# Nanobody notes: FMN reductase from Hyphomicrobiales

Target, FMN reductase: MTDRPKLGVIVSSAREGRFADRVLAWTLKGLAADGRFDPEIIDPREYRVTLWHGDMQADDMSRLKATLDACAAFIVIAAEYNHSYPAAVKSLIDAGKTEWEAKPVAFVSYGGVSGGLRSVEALRLVFAELHAVTLRDTVSMAMPFQRMNENGELADGEMADRALALVLNRLEWWTSALSAARAATPYSLSAGGRSARG

Starting nanobody, the first current lead (both chains are numbered sequentially as shown): EVQLQASGGGLVQAGGSLRLSCAASRSSESIIYSGWYRQAPGKQRELVASIFSMSYTEYPDSVKGRFAISRDNAENTVYLQMNSLKPEDTAVYYCNTITRRAREFWGQGTQVTVSS

Backbone model:
């Protein structure tokens, strides 16, 4: 009956041969089995995101912004590079402005012993600046490199599956609440002031 | 909306080869994952080959080196080349796909029978 809310699945890495592709495959399989969301893959390589946005083709920039705007929620597949997030995802995030406002952001992270959580924590500050709401619950995969094959099949992945189920339950809750709030009152008007004179 | 048609099964002697095809209907949704699974009577369905993003292939040990998955993007068809077939490979073979919008579709099975 109802259309599934559009969920932007953001790939944080742009390196050739990136491990993020395996985590993306895992995530997409989990989302397909769950069925509540309408995923849209948002990959900096496919939009040819550059450090200098002026070098991006106008069509790529317009498509990216339109895609971000259409999403009711996001999952960031967060790689950890040098104790933080990859440059590619920061440039992608910086291409949007209001497209992030009053929307929930969840994380599926991976890395060595940290499970990518350092990248996640740094990204929370970025999204806070953009008026997005990041979820407390995450999927965090420590040391996945020998347990996850190239097609995203994770050996002994029951804990990760349960974590994703919880994340999707919470993400659905936040998506519903924030979508209703934005529909009732545009976020740009929530600052108050002059509009309250009536 | 993706419809999958699996074909190419049949009867073959041990040591022989078969090539299975899984043709996907035209769709606005791009396919990012395809897999071949098999199910013998009384057993659970098991993965025998998968391909992600046209490049990454995986196989369980039971078929590695004997089976090869490939994809023809122009024909929107996924293939499973099965060589050195054994009676243990006898099963109904199913293909599936997952689209970039995380929608999963399954084809009808095709019977593979390997006689000793």
């Amino acid at each position: 009956m109802t259309d599934r809310p559009k969920l932007g699945v953001i790939v944080s890495s742009a390196r050739e041969g990136r491990f993020a592709d395996r985590v993306l495959a895992w995530t997409l399989k989990g989302l397909a089995a769950d069925g509540r969301f309408d995923p849209e893959i948002i990959d900096p390589r496919e939009y040819r995101v550059t450090l200098w946005h002026g070098d991006m083709q106008a069509d790529d920039m317009s498509r990216l912004k339109a895609t971000l705007d259409a999403c009711a929620a996001f999952i960031v597949i967060a790689a950890e590079y040098n104790h933080s997030y990859p440059a590619a995802v920061k440039s992608l995030i910086d291409a949007g402005k209001t497209e992030w406002e009053a929307k929930p952001v969840a994380f599926v992270s991976y890395g060595g012993v940290s499970g990518g959580l350092r990248s996640v924590e740094a990204l929370r500050l970025v999204f806070a600046e953009l008026h997005a709401v990041t979820l407390r619950d995450t999927v965090s995969m420590a040391m996945p490199f020998q347990r996850m094959n190239e097609n995203g099949e994770l050996a002994d992945g029951e804990m990760a599956d349960r974590a994703l189920a919880l994340v999707l339950n919470r993400l659905e809750w936040w998506t519903s609440a924030l979508s209703a709030a934005r529909a009732a009152t545009p976020y740009s008007l929530s600052a108050g002031g002059r509009s309250a004179r009536g | 909306e993706v419809q999958l048609q699996a074909s190419g099964g049949g009867l073959v002697q041990a040591g022989g080869s078969l090539r299975l095809s899984c043709a996907a209907s035209r769709s606005s949704e791009s396919i990012i994952y395809s897999g071949w699974y098999r199910q013998a009577p009384g057993k659970q369905r098991e993965l025998v080959a998968s391909i992600f993003s046209m490049s990454y292939t995986e196989y369980p040990d039971s078929v590695k080196g004997r089976f090869a998955i490939s994809r023809d993007n122009a024909e929107n068809t996924v293939y499973l080349q099965m060589n050195s077939l054994k009676p243990e490979d006898t099963a109904v073979y199913y293909c599936n796909t997952i689209t970039r919008r995380a929608r999963e579709f399954w084809g009808q099975g095709t019977q593979v029978t390997v006689s000793s």

The structures and the binding outcomes below are all computed; no laboratory affinity measurement supports them.

## CDR3 position 103 and CDR2 position 58

The first candidate carried one substitution near the end of CDR3, arginine 103 to glycine. In the starting model Arg103 made no favorable contact; its positive charge sat close to the target's Arg4, also positive. Checked in silico, the substitution looked like a large binder downgrade, and the current lead stayed in place. The model no longer placed the nanobody confidently, so there were no new contacts to read. Removing a like-charge clash might have been expected to help, and the contacts do not explain why it did not. One possibility is that glycine, with no side chain, left this stretch of the loop too flexible.

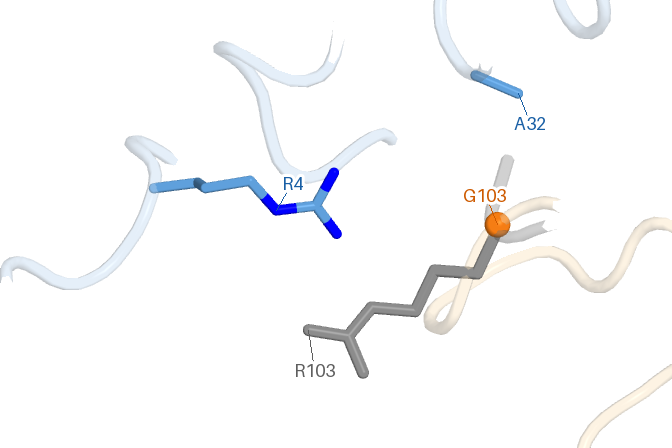
Arginine 103 to glycine, laid onto the earlier design's pose, with target residues Arg4 and Ala32; the old side chain is gray, the new one orange and the target blue. The close-ups each come from a single predicted structure, whose polar contacts are dashed; the text follows the consensus of the predictions, so the two can differ.

The next candidate changed glutamate 58 to glutamine, in CDR2. Glu58 rested against the target's Asn149 and Asn151, in a loop that also holds two acidic residues, Glu150 and Glu153. The interface score for this substitution was likely far worse than that of the current lead, which was kept. Again no reliable placement came out of the model. Glutamine is almost the same size as glutamate but has no charge, so the lost negative charge is the likeliest cause, although the starting contacts showed no charged partner for it.

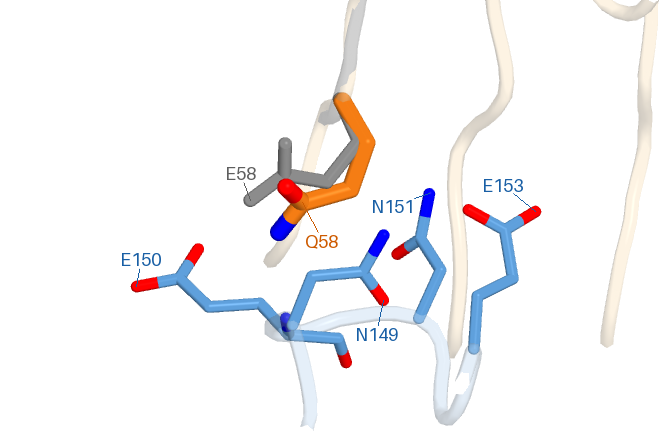
Glutamate 58 to glutamine, laid onto the earlier design's pose, with target residues Asn149, Glu150, Asn151 and Glu153.

## CDR2 position 51 and CDR3 position 101

Two substitutions came together in the next candidate: isoleucine 51 to valine in CDR2, and arginine 101 to tyrosine in CDR3. Ile51 had no steady contact with the target. Arg101 formed a salt bridge with the target's Asp38. Versus the current lead, the pair was predicted to bind far worse, and it was not carried forward. Neither new residue could be assigned contacts, because the predicted pose was not trustworthy. Tyrosine carries no positive charge to pair with Asp38, which may account for much of the loss, but the two changes were not separated.

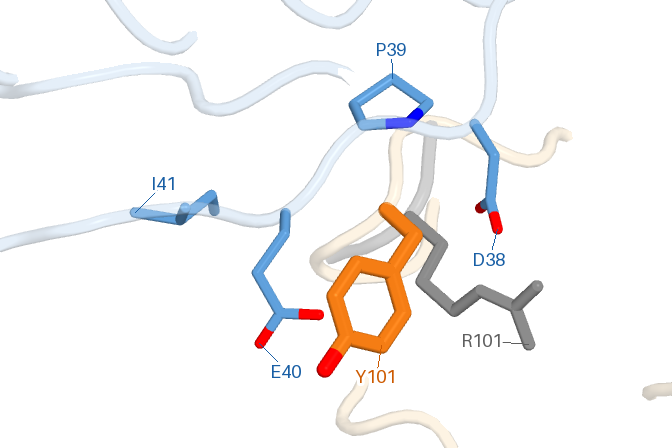
Arginine 101 to tyrosine, laid onto the earlier design's pose, with target residues Asp38, Pro39, Glu40 and Ile41.

Position 51 then came up alone, as isoleucine 51 to lysine. The old residue, as before, had no steady contact with the target. Scored in silico, the variant drew a strongly detrimental verdict, and the current lead was unchanged. The model gave no dependable arrangement of the complex. Since Ile51 was not a contact residue, the harm was probably indirect: a long charged side chain may have disturbed a spot in CDR2 that suits a greasy one.

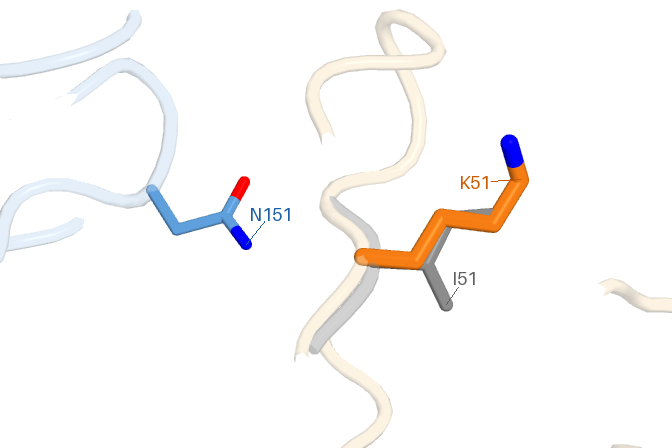
Isoleucine 51 to lysine, laid onto the earlier design's pose, with target residue Asn151.

## CDR3 positions 98, 102 and 101

The following candidate paired isoleucine 98 to leucine with alanine 102 to glycine, both in CDR3. Ile98 lay against the target's Lys29. Ala102 was packed among Leu28, Leu31, Ala32 and Pro39 of the target. Checked in silico, the pair looked like a large binder upgrade, and it became the current lead. Leu98 now touched Ala25 as well as Lys29, while Gly102 kept only slight contact with Leu28, Lys29 and Ala32. The whole pose shifted: the nanobody's Tyr33 settled against Glu150 and Asn151, its Leu47 reached Glu150, and Arg103 moved away from Arg4. The smaller glycine may have let the loop sit differently, but the credit belongs to the pair, as neither change was tested alone.

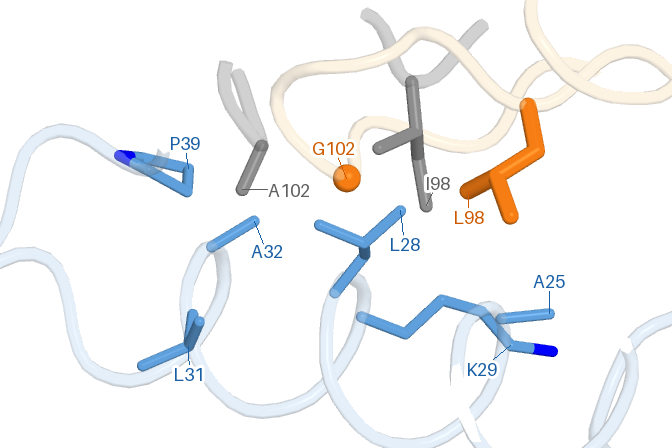
Alanine 102 to glycine and isoleucine 98 to leucine, with target residues Ala25, Leu28, Lys29, Leu31, Ala32 and Pro39.

Position 101 returned with arginine 101 to lysine. Arg101 still held its salt bridge with the target's Asp38. The interface score for this substitution was likely better than that of the current lead, and the lysine was carried forward. Lys101 kept the salt bridge, added a hydrogen bond to the backbone of Pro39 and packed against that same proline. Elsewhere, the nanobody's Asn96 gained a hydrogen bond to Asn151, and its Glu104 no longer sat near the like-charged Glu153. Keeping the positive charge while gaining contacts at Pro39 is a plausible reason for the gain.

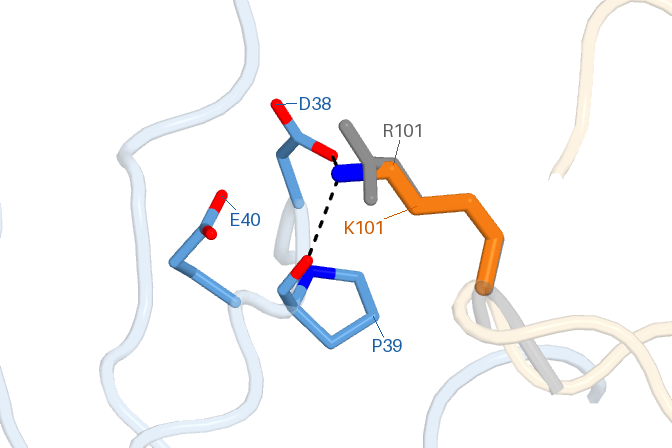
Arginine 101 to lysine, with target residues Asp38, Pro39 and Glu40.

## CDR3 position 98 and CDR1 position 33

Leucine 98 to lysine came next. Leu98 was packed against the target's Ala25 and Lys29. Versus the current lead, this candidate was predicted to bind far worse, and it was dropped. No confident placement remained. The likely problem is charge: a lysine here would bring a second positive group toward Lys29 and give up the greasy contact with Ala25.

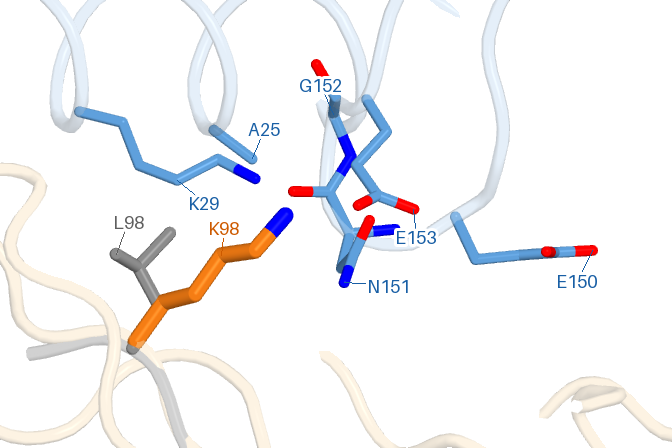
Leucine 98 to lysine, laid onto the earlier design's pose, with target residues Ala25, Lys29, Glu150, Asn151, Gly152 and Glu153.

In CDR1, the next substitution was tyrosine 33 to histidine. Tyr33 rested against Glu150 and Asn151 of the target. Scored in silico, the variant earned a beneficial verdict, and histidine entered the current lead. His33 kept both packing contacts and added a hydrogen bond to Asn151. Nearby, the nanobody's Tyr37 now packed against and hydrogen-bonded to Glu153, and its Leu47 also reached Asn149. Histidine is smaller than tyrosine yet still aromatic and polar, which probably suits this polar loop.

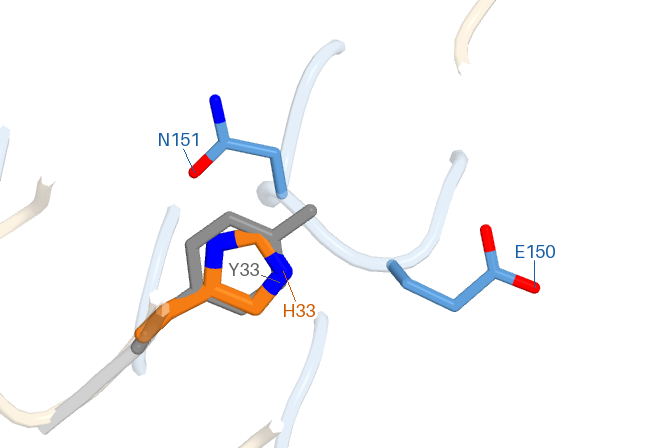
Tyrosine 33 to histidine, with target residues Glu150 and Asn151.

## CDR3 positions 96, 100, 98 and 103

The next candidate joined asparagine 96 to alanine with arginine 100 to glutamate. Asn96 hydrogen-bonded to the target's Asn151; Arg100 packed against Ile41 and formed a salt bridge with the target's Glu46. Checked in silico, the pair looked like a severe binder downgrade, and the current lead stood. The model could not settle on a pose. Alanine cannot make the side-chain hydrogen bond, and glutamate would put a negative charge where Glu46 already sits. Either loss could matter, and the result does not tell them apart.

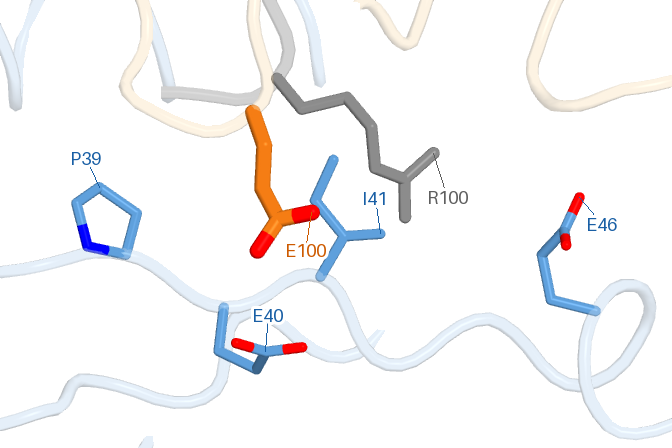
Arginine 100 to glutamate, with target residues Pro39, Glu40, Ile41 and Glu46.

Leucine 98 to tryptophan followed. The leucine still sat against Ala25 and Lys29. The interface score for the tryptophan variant was likely far worse than that of the current lead, so leucine stayed. Its contacts could not be read with any confidence. Tryptophan is greasy too, so size is the likelier fault: it may be too bulky for this spot.

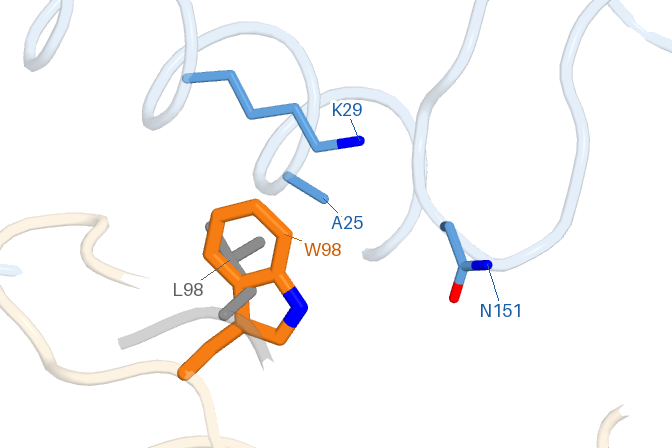
Leucine 98 to tryptophan, with target residues Ala25, Lys29 and Asn151.

Then came leucine 98 to glycine, replacing the same contacts with Ala25 and Lys29. Versus the current lead, it was predicted to bind far worse, and it was set aside. The predicted complex lost its definition. Glycine has no side chain to fill the space leucine occupied, which probably explains the drop.

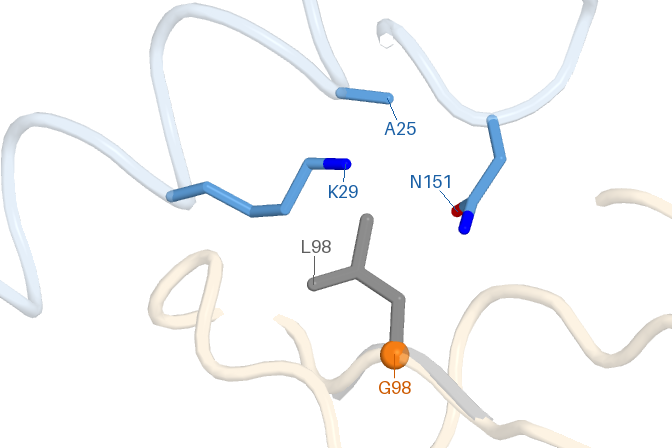
Leucine 98 to glycine, laid onto the earlier design's pose, with target residues Ala25, Lys29 and Asn151.

Leucine 98 to proline tested another nonpolar residue against Ala25 and Lys29. Scored in silico, it drew a heavily detrimental verdict, and the current lead was retained. No believable pose emerged. Proline is nonpolar but rigid, and it may have forced the loop out of the shape that leucine allowed.

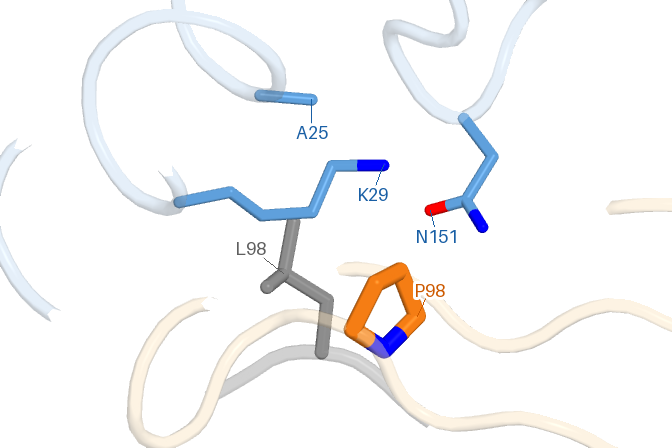
Leucine 98 to proline, laid onto the earlier design's pose, with target residues Ala25, Lys29 and Asn151.

Two tyrosines arrived together in the next candidate: arginine 100 to tyrosine and arginine 103 to tyrosine. Arg100 packed against Ile41 and held its salt bridge with the target's Glu46, while Arg103 made only marginal contact with Ala32. Checked in silico, the pair looked like a binder downgrade, though not among the most severe, and it was not adopted. Here the pose held. Tyr100 kept its packing on Ile41 but lost the salt bridge, Tyr103 packed more firmly on Ala32, and the nanobody's Ile32 picked up Leu24 and Leu28. The added greasy contact apparently did not make up for the lost charge pair, though the two changes were not separated.

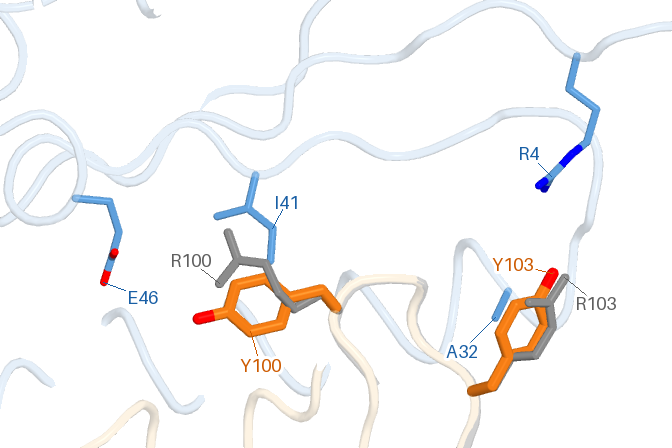
Arginine 100 to tyrosine and arginine 103 to tyrosine, with target residues Arg4, Ala32, Ile41 and Glu46.

Leucine 98 to arginine was next, again in place of the packing on Ala25 and Lys29. The interface score for this substitution was likely far worse than that of the current lead, which did not change. The arrangement was too uncertain to interpret. As with lysine, a positive charge near Lys29 is the probable cause.

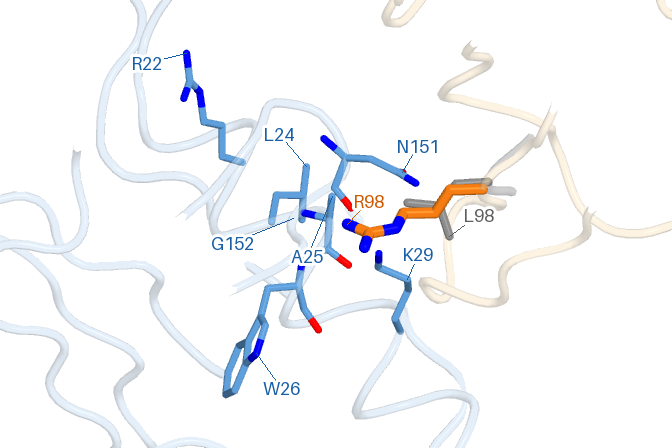
Leucine 98 to arginine, laid onto the earlier design's pose, with target residues Arg22, Leu24, Ala25, Trp26, Lys29, Asn151 and Gly152.

Leucine 98 to tyrosine swapped the same packing residue for a larger aromatic one. Versus the current lead, it was predicted to bind far worse, and leucine 98 was kept. No secure contacts could be assigned. Tyrosine is bulkier than leucine and carries a polar hydroxyl, and either feature may have been unwelcome beside Ala25.

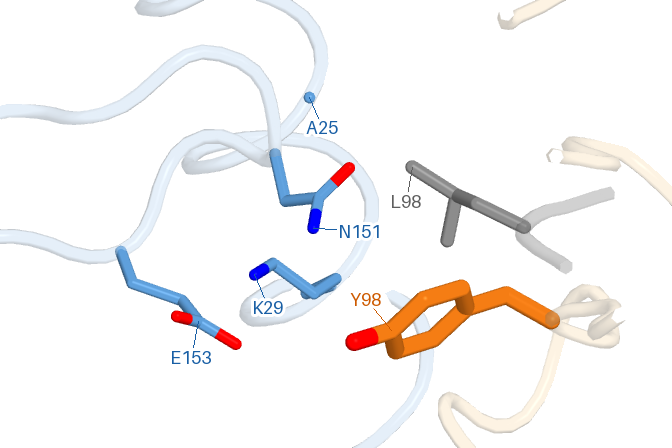
Leucine 98 to tyrosine, with target residues Ala25, Lys29, Asn151 and Glu153.

## The best design

The overall best was the lead carrying histidine 33, leucine 98, lysine 101 and glycine 102, predicted to be far better than the starting nanobody.

Best design: EVQLQASGGGLVQAGGSLRLSCAASRSSESIIHSGWYRQAPGKQRELVASIFSMSYTEYPDSVKGRFAISRDNAENTVYLQMNSLKPEDTAVYYCNTLTRKGREFWGQGTQVTVSS

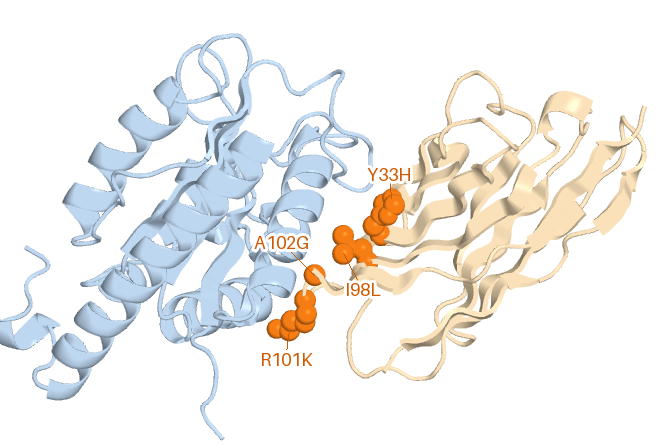
The whole complex, target pale blue and nanobody pale orange, with the side chains that differ from the start as orange spheres.

## What this target wants from a binder

The predictions favor a CDR3 that matches the target's charges. Position 101 wants a positive side chain for Asp38, with lysine preferred over arginine; tyrosine failed there, though alongside a change at 51. Position 100 favors arginine, which packs on Ile41 and pairs with Glu46. Glutamate and tyrosine both did worse, each with a partner substitution.

Position 98 wants leucine, a mid-sized, flexible, greasy side chain against Ala25 and Lys29. Positive, bulky aromatic, rigid and absent side chains all fared far worse. Glycine 102 is favored only as leucine 98's partner, since the two arrived together.

Around Asn149 to Glu153, histidine 33 is favored over tyrosine, and asparagine 96 contributes a modelled hydrogen bond. Glutamate 58 should keep its charge; in the best model it pairs with Arg22. Position 51 should not take a lysine, and glycine at 103 is best avoided, though the contacts do not say why.